User: The target is a resolvase/invertase-type recombinase catalytic domain-containing protein from Actinomycetes: MSRLYLDEHKARGYIVVATEVADADVTSVRRDVMSLRMKGQSRIHFTKESDRRRRVILSELIRTGVRSHVYVSSAKHDEVARDECLSALIGDVSRLGVTHIVLERDDSIVKFDRRILFREIAAQGLGPSAIQYSHERSRDEPLLWISDAIAWSYGRGGEWRDRIDPLCTSIKVVP

The starting nanobody, numbered sequentially along its chain, is: DVQLVESGGGLVQPGGSLRLSCAASESLLNFHNMAWYRQGPGEQRELVAVISLRGNTYYADSVKGRFTISRDNAKNMVYLLMSNLRPEDTAVYYCNRQNIPPWGQGTQVTVSS

The two are predicted to dock like this:
Amino acid sequence: MSRLYLDEHKARGYIVVATEVADADVTSVRRDVMSLRMKGQSRIHFTKESDRRRRVILSELIRTGVRSHVYVSSAKHDEVARDECLSALIGDVSRLGVTHIVLERDDSIVKFDRRILFREIAAQGLGPSAIQYSHERSRDEPLLWISDAIAWSYGRGGEWRDRIDPLCTSIKVVP
Amino acid sequence: DVQLVESGGGLVQPGGSLRLSCAASESLLNFHNMAWYRQGPGEQRELVAVISLRGNTYYADSVKGRFTISRDNAKNMVYLLMSNLRPEDTAVYYCNRQNIPPWGQGTQVTVSS
């Protein structure tokens, strides 16, 4: 059984990254990710790291063995784009053996996310509690930092897109 | 069916070279990143190298500069070229689609003087 950790990035489209972590690995991967912080740093903000640090971080993320799924929408409106990405994700979720979805908390979109997730889980023929979902602050869940890093790297392109390829097991343009 | 058959292992002196091969089912290579792992006696299996569908690679720090992963999708093959081998490289080597069952039998590499 696995958990998904989601974050988004806006760069020439709307990007959602879902990082899959097996239940048995959650504690060890969280510890590994927290160890990447510099002295005095409370969390990793990938957009604020130097390129040298970014290369080290991405290399270490690959070593942890996590698998990431990328969804990209070109829809003009963020709500439409996010709906398309979350809908495709839920369409994949039963194939992935996922029971928990953790999203980065943004109070302005929590209700929107819950409505889409409820709708799409029901559309898969699943009960309303078959997949648990929660919103967590980035500082409280280091596993979200993985998806932040991958989403930024995908949006940046070039070297960064190439460096995350070994982490990315699927990349889907949606709808 | 997913099938993975590793070969090319053997006994080699320190500083020597080996090329490991992985025969994989045709559909597997066209749709998956591929990786080499190794497992020493009493150890957990560890990631050695990854090659993505687009040909981008990752190497564990312990093997950088000495090992090269490659793939030939037309022949349904993945390779690991190992050079400047050390006793620490002694392990059973496996290819896999990034820690997704099934696993093959592996191929033994032994580095000993």

Advisor: All structures and binding outcomes here are computer predictions, not measurements.

User: Does p.Thr57Phe with p.Tyr58Asp strengthen the nanobody's binding?

Advisor: No, predicted binding gets much weaker. Both positions are in CDR2. Thr57 only grazes the target's Pro166, but Tyr58 rests against target Ser59, Ile62, Arg63 and Pro166. The variant has no reliable bound structure. Replacing a broad ring with a short, charged group on that partly hydrophobic surface is a plausible cause, though Phe57 may contribute.

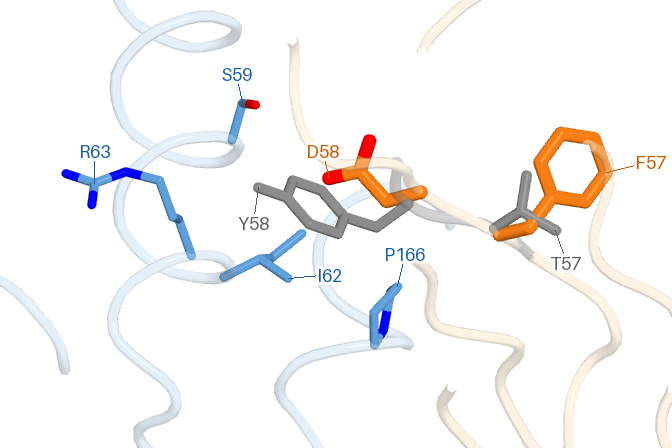
p.Tyr58Asp and p.Thr57Phe overlaid on the earlier pose near target Ser59, Ile62, Arg63 and Pro166, with old side chains gray, new ones orange and target residues blue. The close-ups each come from a single predicted structure, whose polar contacts are dashed; the text counts only contacts that most of the models share.

User: I'm tempted to drop p.Asn33Met with p.Asn56Ser from the panel. Would I miss a better binder?

Advisor: No, drop it; predicted binding declines sharply. Asn33 in CDR1 hydrogen-bonds to the target backbone at Asp165 and Cys168, while Asn56 in CDR2 touches target Asp162 and hydrogen-bonds to Asp165. Methionine cannot replace an amide's hydrogen bonds, which may explain why no convincing complex emerges, but the two changes are not separated here.

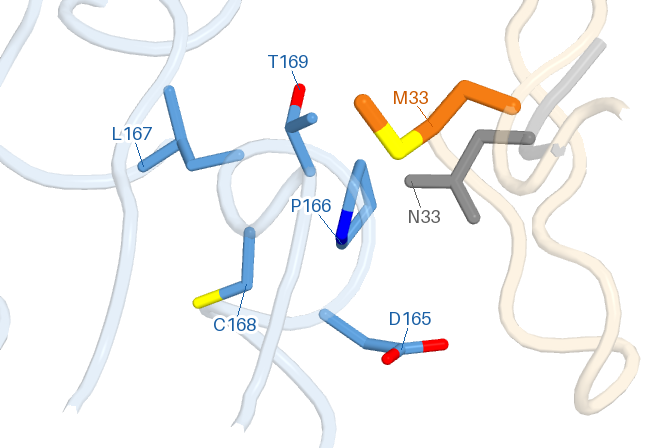
p.Asn33Met beside the target stretch from Asp165 to Thr169.

User: Real talk, is p.Asn56Ala bad news for binding?

Advisor: No, good news: predicted binding rises, and this becomes the working design. Ala56 keeps contact with target Asp165, giving up the hydrogen bond and the contact with Asp162.

Nearby, the nanobody's Arg54 gains hydrogen bonds to the target backbone at Asp165 and Cys168 and reaches Ile171. It loses its salt bridge to Asp162 but also escapes the like charge of Arg161. Nanobody Asn33 loses its bond to Asp165. The benefit may come from letting the loop settle differently.

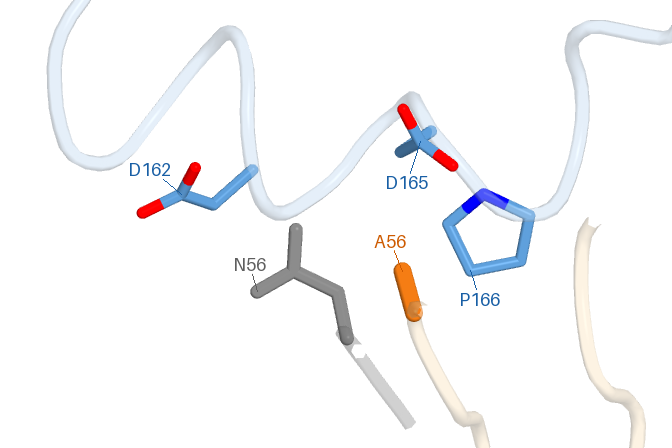
p.Asn56Ala beside target Asp162, Asp165 and Pro166.

User: Estimate whether p.Leu29Ala with p.Arg54Asn improves, impairs or maintains binding.

Advisor: It likely impairs it severely, with no dependable docking predicted. Leu29 in CDR1 has no consistent target contact, whereas Arg54 in CDR2 supplies those backbone bonds and a salt bridge to target Asp165. Asparagine has neither the reach nor the charge of arginine. That is the likelier cause, although Leu29 could help shape its own loop.

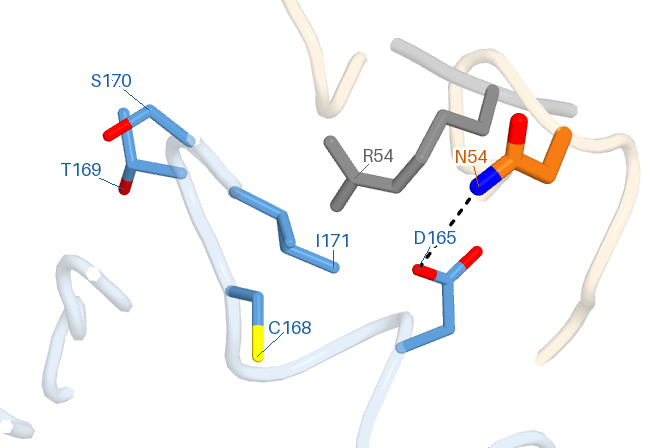
p.Arg54Asn near target Asp165, Cys168 and Ile171.

User: Does p.Ala56Phe with p.Ile100Val strengthen binding?

Advisor: No, predicted binding stays about the same, so the working design keeps Ala56 and Ile100. Phe56 extends beyond target Asp165 to Asp162 and Pro166, and Val100 in CDR3 leans on target Arg67 as isoleucine does. Nanobody Tyr58 picks up Ser59, while Arg54 loses Ile171. Position 56 appears to have room for a ring, but the pair brings no net gain.

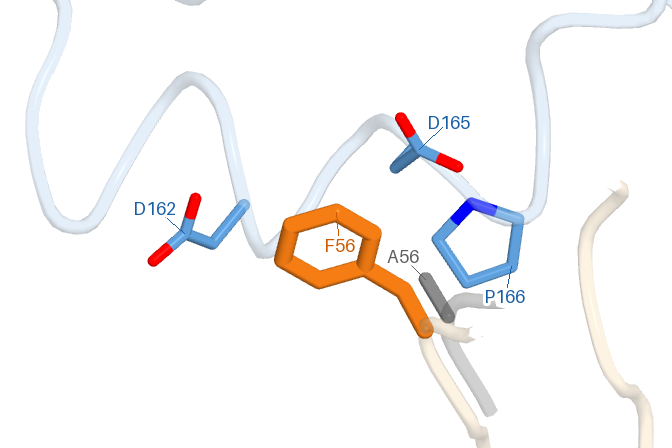
p.Ala56Phe beside target Asp162, Asp165 and Pro166.

User: Would dropping p.Ala56Pro with p.Arg97Glu mean missing a better binder?

Advisor: No, predicted binding falls steeply. Pro56 touches target Asp162 as well as Asp165. In CDR3, Arg97 just brushes target Arg67, and Glu97 makes no lasting contact despite its opposite charge. Nanobody His32 gains contacts with target Cys168 and Thr169, but Arg54 loses its backbone bonds and Ile171. Proline may constrain CDR2, or the charge reversal may unsettle CDR3; this pair cannot tell us which.

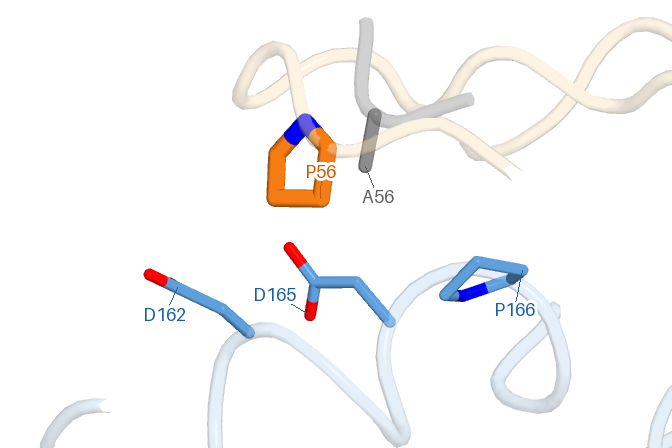
p.Ala56Pro beside target Asp162, Asp165 and Pro166.

User: Is p.Asn33Arg bad news for binding?

Advisor: Yes, predicted binding suffers greatly. In the working design, Asn33 hydrogen-bonds to the target backbone at Pro166 and Cys168; with arginine, the nanobody finds no trustworthy placement. Arginine can donate hydrogen bonds too, but it is much longer, suggesting that this spot needs a compact group at the right distance.

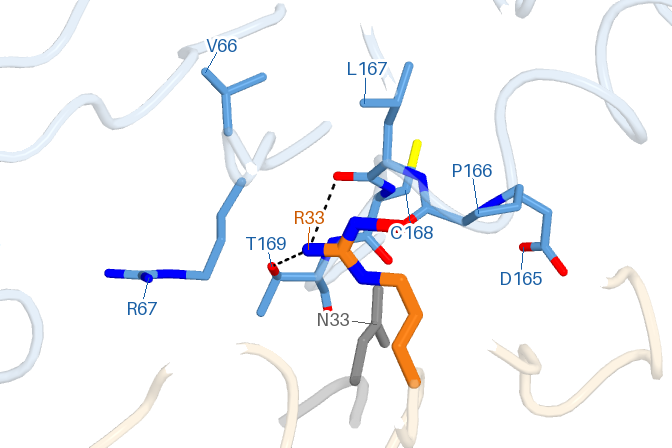
p.Asn33Arg among target Val66, Arg67 and Asp165 to Thr169.

User: What is your estimate for p.Val50Phe with p.Tyr58Ile?

Advisor: It likely impairs binding heavily, and the predicted complex is unreliable. Val50 in CDR2 sits against target Pro166, which Tyr58 also covers along with Ile62 and Arg63. Phenylalanine may crowd the proline, while isoleucine, though hydrophobic, lacks tyrosine's flat face and reach. Either could account for the loss.

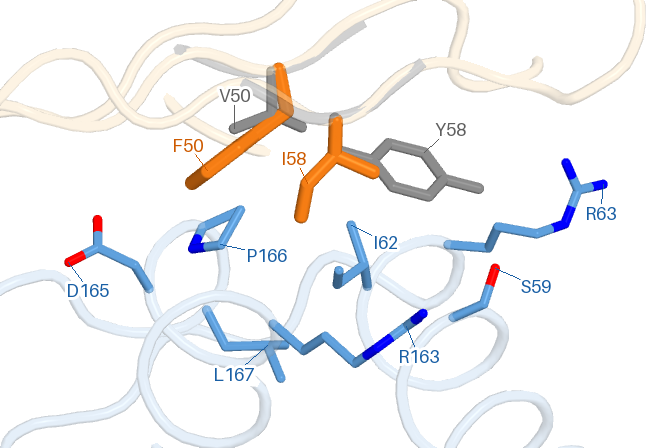
p.Tyr58Ile and p.Val50Phe overlaid on the earlier pose near target Ile62, Arg63 and Pro166.

User: Does p.Asn33Gln with p.Leu53Phe strengthen binding?

Advisor: No, modelled binding is far weaker, with no well-defined complex. Glutamine keeps the amide that Asn33 offers to the backbone of target Pro166 and Cys168, but an extra carbon may misplace it. Leu53 in CDR2 only skims target Thr169, and a ring there could cause trouble of its own.

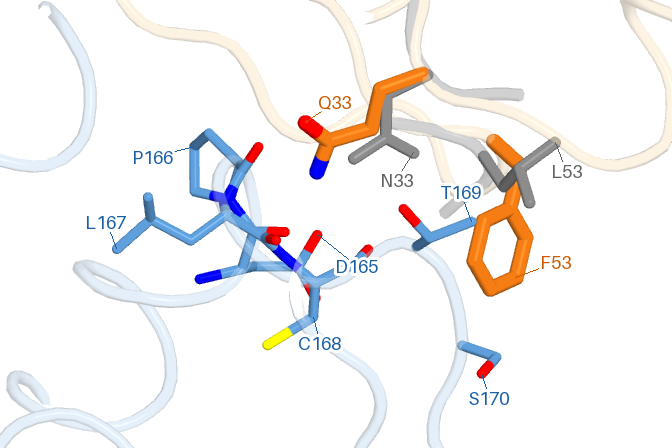
p.Asn33Gln and p.Leu53Phe overlaid on the earlier pose along target Asp165 to Ser170.

User: I'm tempted to drop p.Gln98Tyr with p.Ile100Leu. Would I miss a better binder?

Advisor: Yes, keep it; it is predicted to bind better, and both changes enter the working design. Gln98 in CDR3 touches target Arg67, bonds to it through its own backbone, and hydrogen-bonds to the Pro166 backbone. Tyr98 keeps the Arg67 interactions, trades the Pro166 bond for bonds to the backbone of Ile62 and Val66, and nestles against Ile62, Gly65 and Leu167. Leu100 stays on Arg67.

Elsewhere in the nanobody, Arg97 gains a backbone bond to target Arg67, Asn33 regains Asp165, and Tyr58 touches Ser59, while Arg54 loses its backbone bonds and Ile171. A ring with a polar tip plausibly suits this mix of hydrophobic side chains and available backbone, but Tyr98 is not tested apart from Leu100.

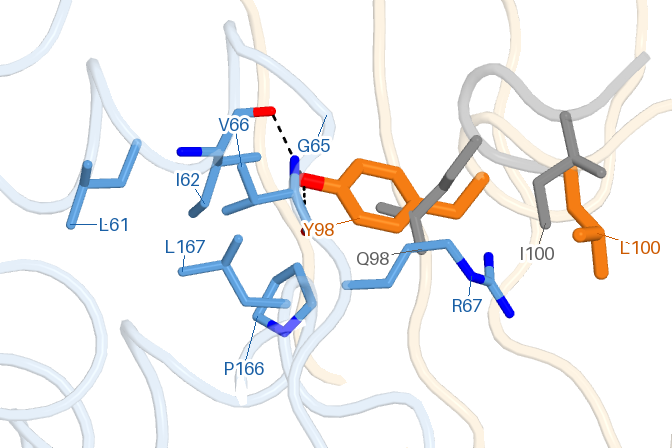
p.Gln98Tyr and p.Ile100Leu near target Ile62, Gly65, Val66, Arg67 and Leu167.

User: Real talk, is p.Ser52Asn bad news?

Advisor: Yes, predicted binding suffers badly. Ser52 in CDR2 lies against target Asp165 and hydrogen-bonds to it, whereas the asparagine variant has no credible bound arrangement. Both residues are polar, so the likely issue is fit: a small hydroxyl may sit where a larger amide cannot.

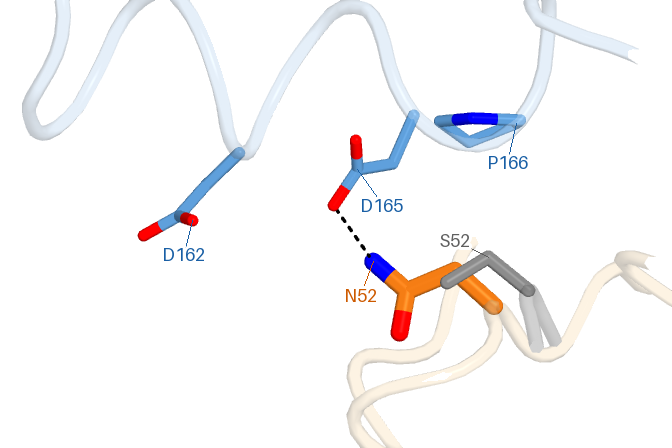
p.Ser52Asn beside target Asp162, Asp165 and Pro166.

User: Estimate whether p.Arg54Phe improves, impairs or maintains binding.

Advisor: It likely impairs it greatly, and no clear binding mode is predicted. Arg54 now contributes a salt bridge to target Asp165, which phenylalanine cannot form. Together with the earlier asparagine variant, this suggests that a long, positively charged side chain matters beside this acidic patch.

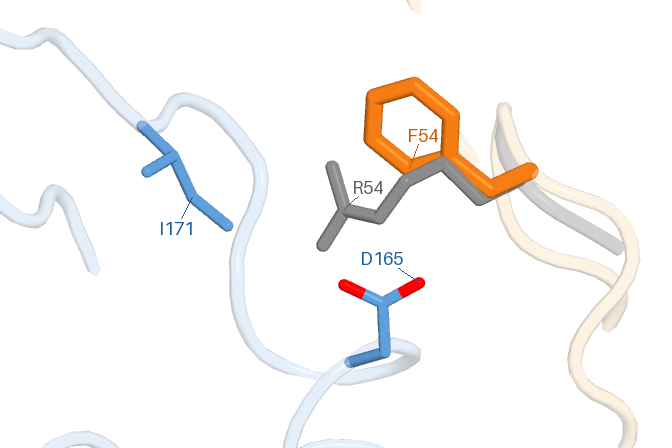
p.Arg54Phe overlaid on the earlier pose near target Asp165 and Ile171.

User: Does p.Arg97His strengthen binding?

Advisor: No, predicted binding gets much weaker, and the nanobody's placement becomes uncertain. Arg97 bonds to target Arg67 through its backbone, which histidine also has, so the contacts don't explain this. Since the Glu97 variant also fares poorly, the arginine side chain may support the shape of CDR3.

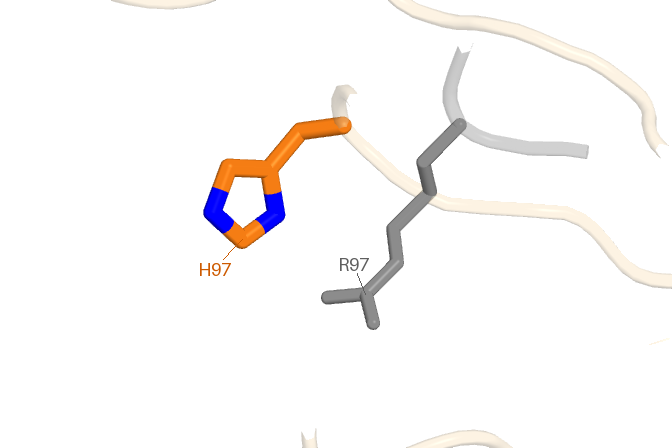
p.Arg97His, with no target residue close enough to be drawn.

User: If I drop p.Asn33Phe, do I miss a better binder?

Advisor: No, drop it; computed binding declines steeply, leaving no reliable complex. Asn33 now hydrogen-bonds to the target backbone at Asp165, Pro166 and Cys168. A phenyl ring adds bulk and can make none of those bonds, consistent with a tight, polar site.

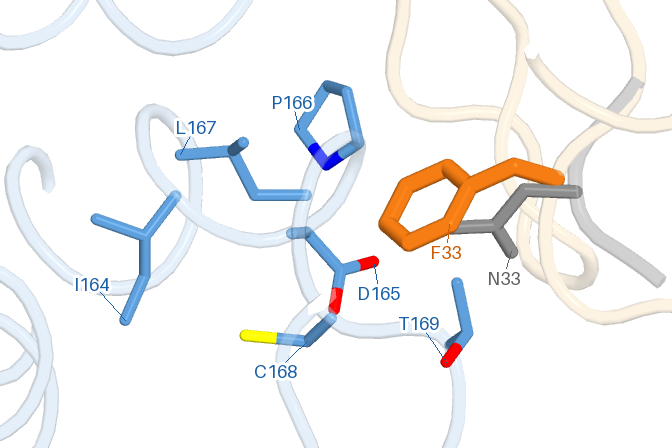
p.Asn33Phe overlaid on the earlier pose along target Ile164 to Thr169.

User: Is p.Asn33Asp with p.Ser52Asp bad news for binding?

Advisor: Yes, predicted binding suffers heavily, with no convincing docking. Aspartate matches Asn33 in size but cannot donate hydrogen bonds to backbone carbonyls. At position 52, it replaces a hydroxyl bonded to target Asp165 with a negative charge likely to repel it. Either change could be enough.

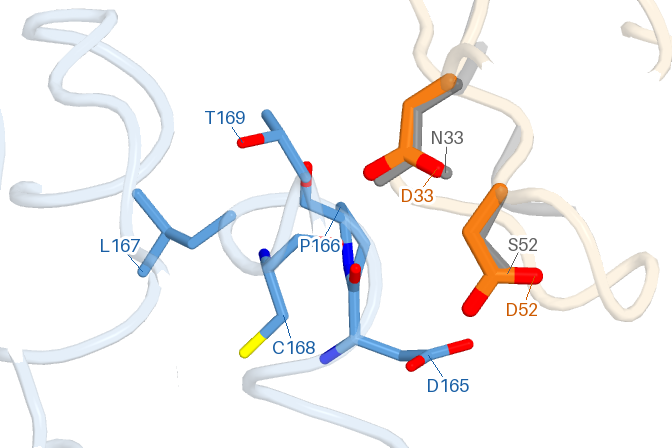
p.Asn33Asp and p.Ser52Asp overlaid on the earlier pose along target Asp165 to Thr169.

User: What is your estimate for p.Tyr58Trp?

Advisor: It likely improves binding, and it joins the working design. Tyr58 lies on target Ser59, Ile62 and Pro166. Trp58 keeps those contacts, extends to Arg63, and hydrogen-bonds to Ser59, including its backbone. The larger ring, with its NH donor, seems to cover this helical surface more fully, which fits the poor predictions for the variants carrying aspartate or isoleucine here.

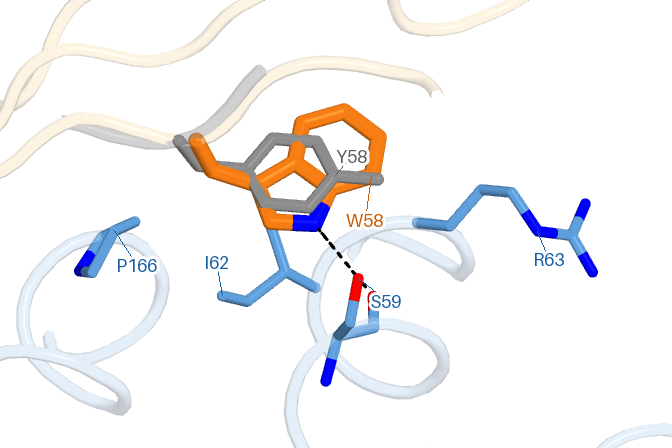
p.Tyr58Trp against target Ser59, Ile62, Arg63 and Pro166.

User: Which design is best overall?

Advisor: The one carrying p.Asn56Ala, p.Tyr58Trp, p.Gln98Tyr and p.Ile100Leu. It is predicted to bind far better than the starting nanobody, with a confidently modelled interface: DVQLVESGGGLVQPGGSLRLSCAASESLLNFHNMAWYRQGPGEQRELVAVISLRGATWYADSVKGRFTISRDNAKNMVYLLMSNLRPEDTAVYYCNRYNLPPWGQGTQVTVSS

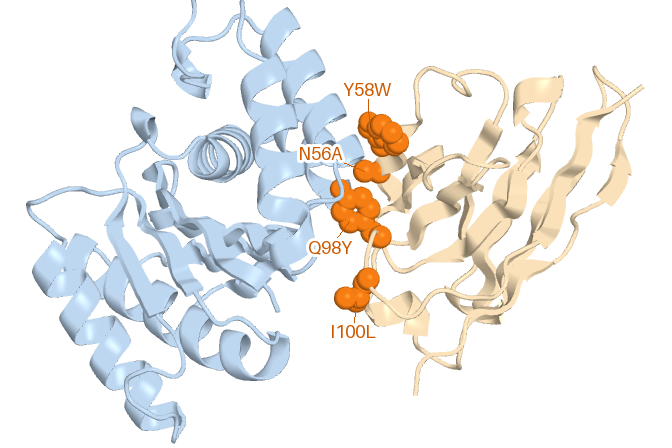
The whole final complex, with the target pale blue, the nanobody pale orange and the side chains that differ from the start as orange spheres.

User: So what does this target want from a binder?

Advisor: The predictions favor large aromatics that can also hydrogen-bond around the target's Ile62: nanobody Trp58 toward Ser59, Arg63 and Pro166, and Tyr98 toward Val66 and Leu167. Aliphatic side chains complete the surface, with nanobody Leu47 on Ile62, Val50 on Pro166 and Leu100 on Arg67. CDR3 also bonds to target Arg67 through its backbone, and to Gly65 through Asn99.

Around target Asp165, they favor precise polar partners: Asn33 for the backbone running to Cys168, a small Ser52, and a positive Arg54, which forms salt bridges to Asp162 and Asp165 in the final design. Alanine is enough at position 56.

They argue against replacing Asn33 or Arg97, enlarging Ser52, removing the charge at 54, or losing the ring at 58. Acidic residues facing Asp165 and extra bulk at 50 also look risky, though that evidence comes only from paired changes.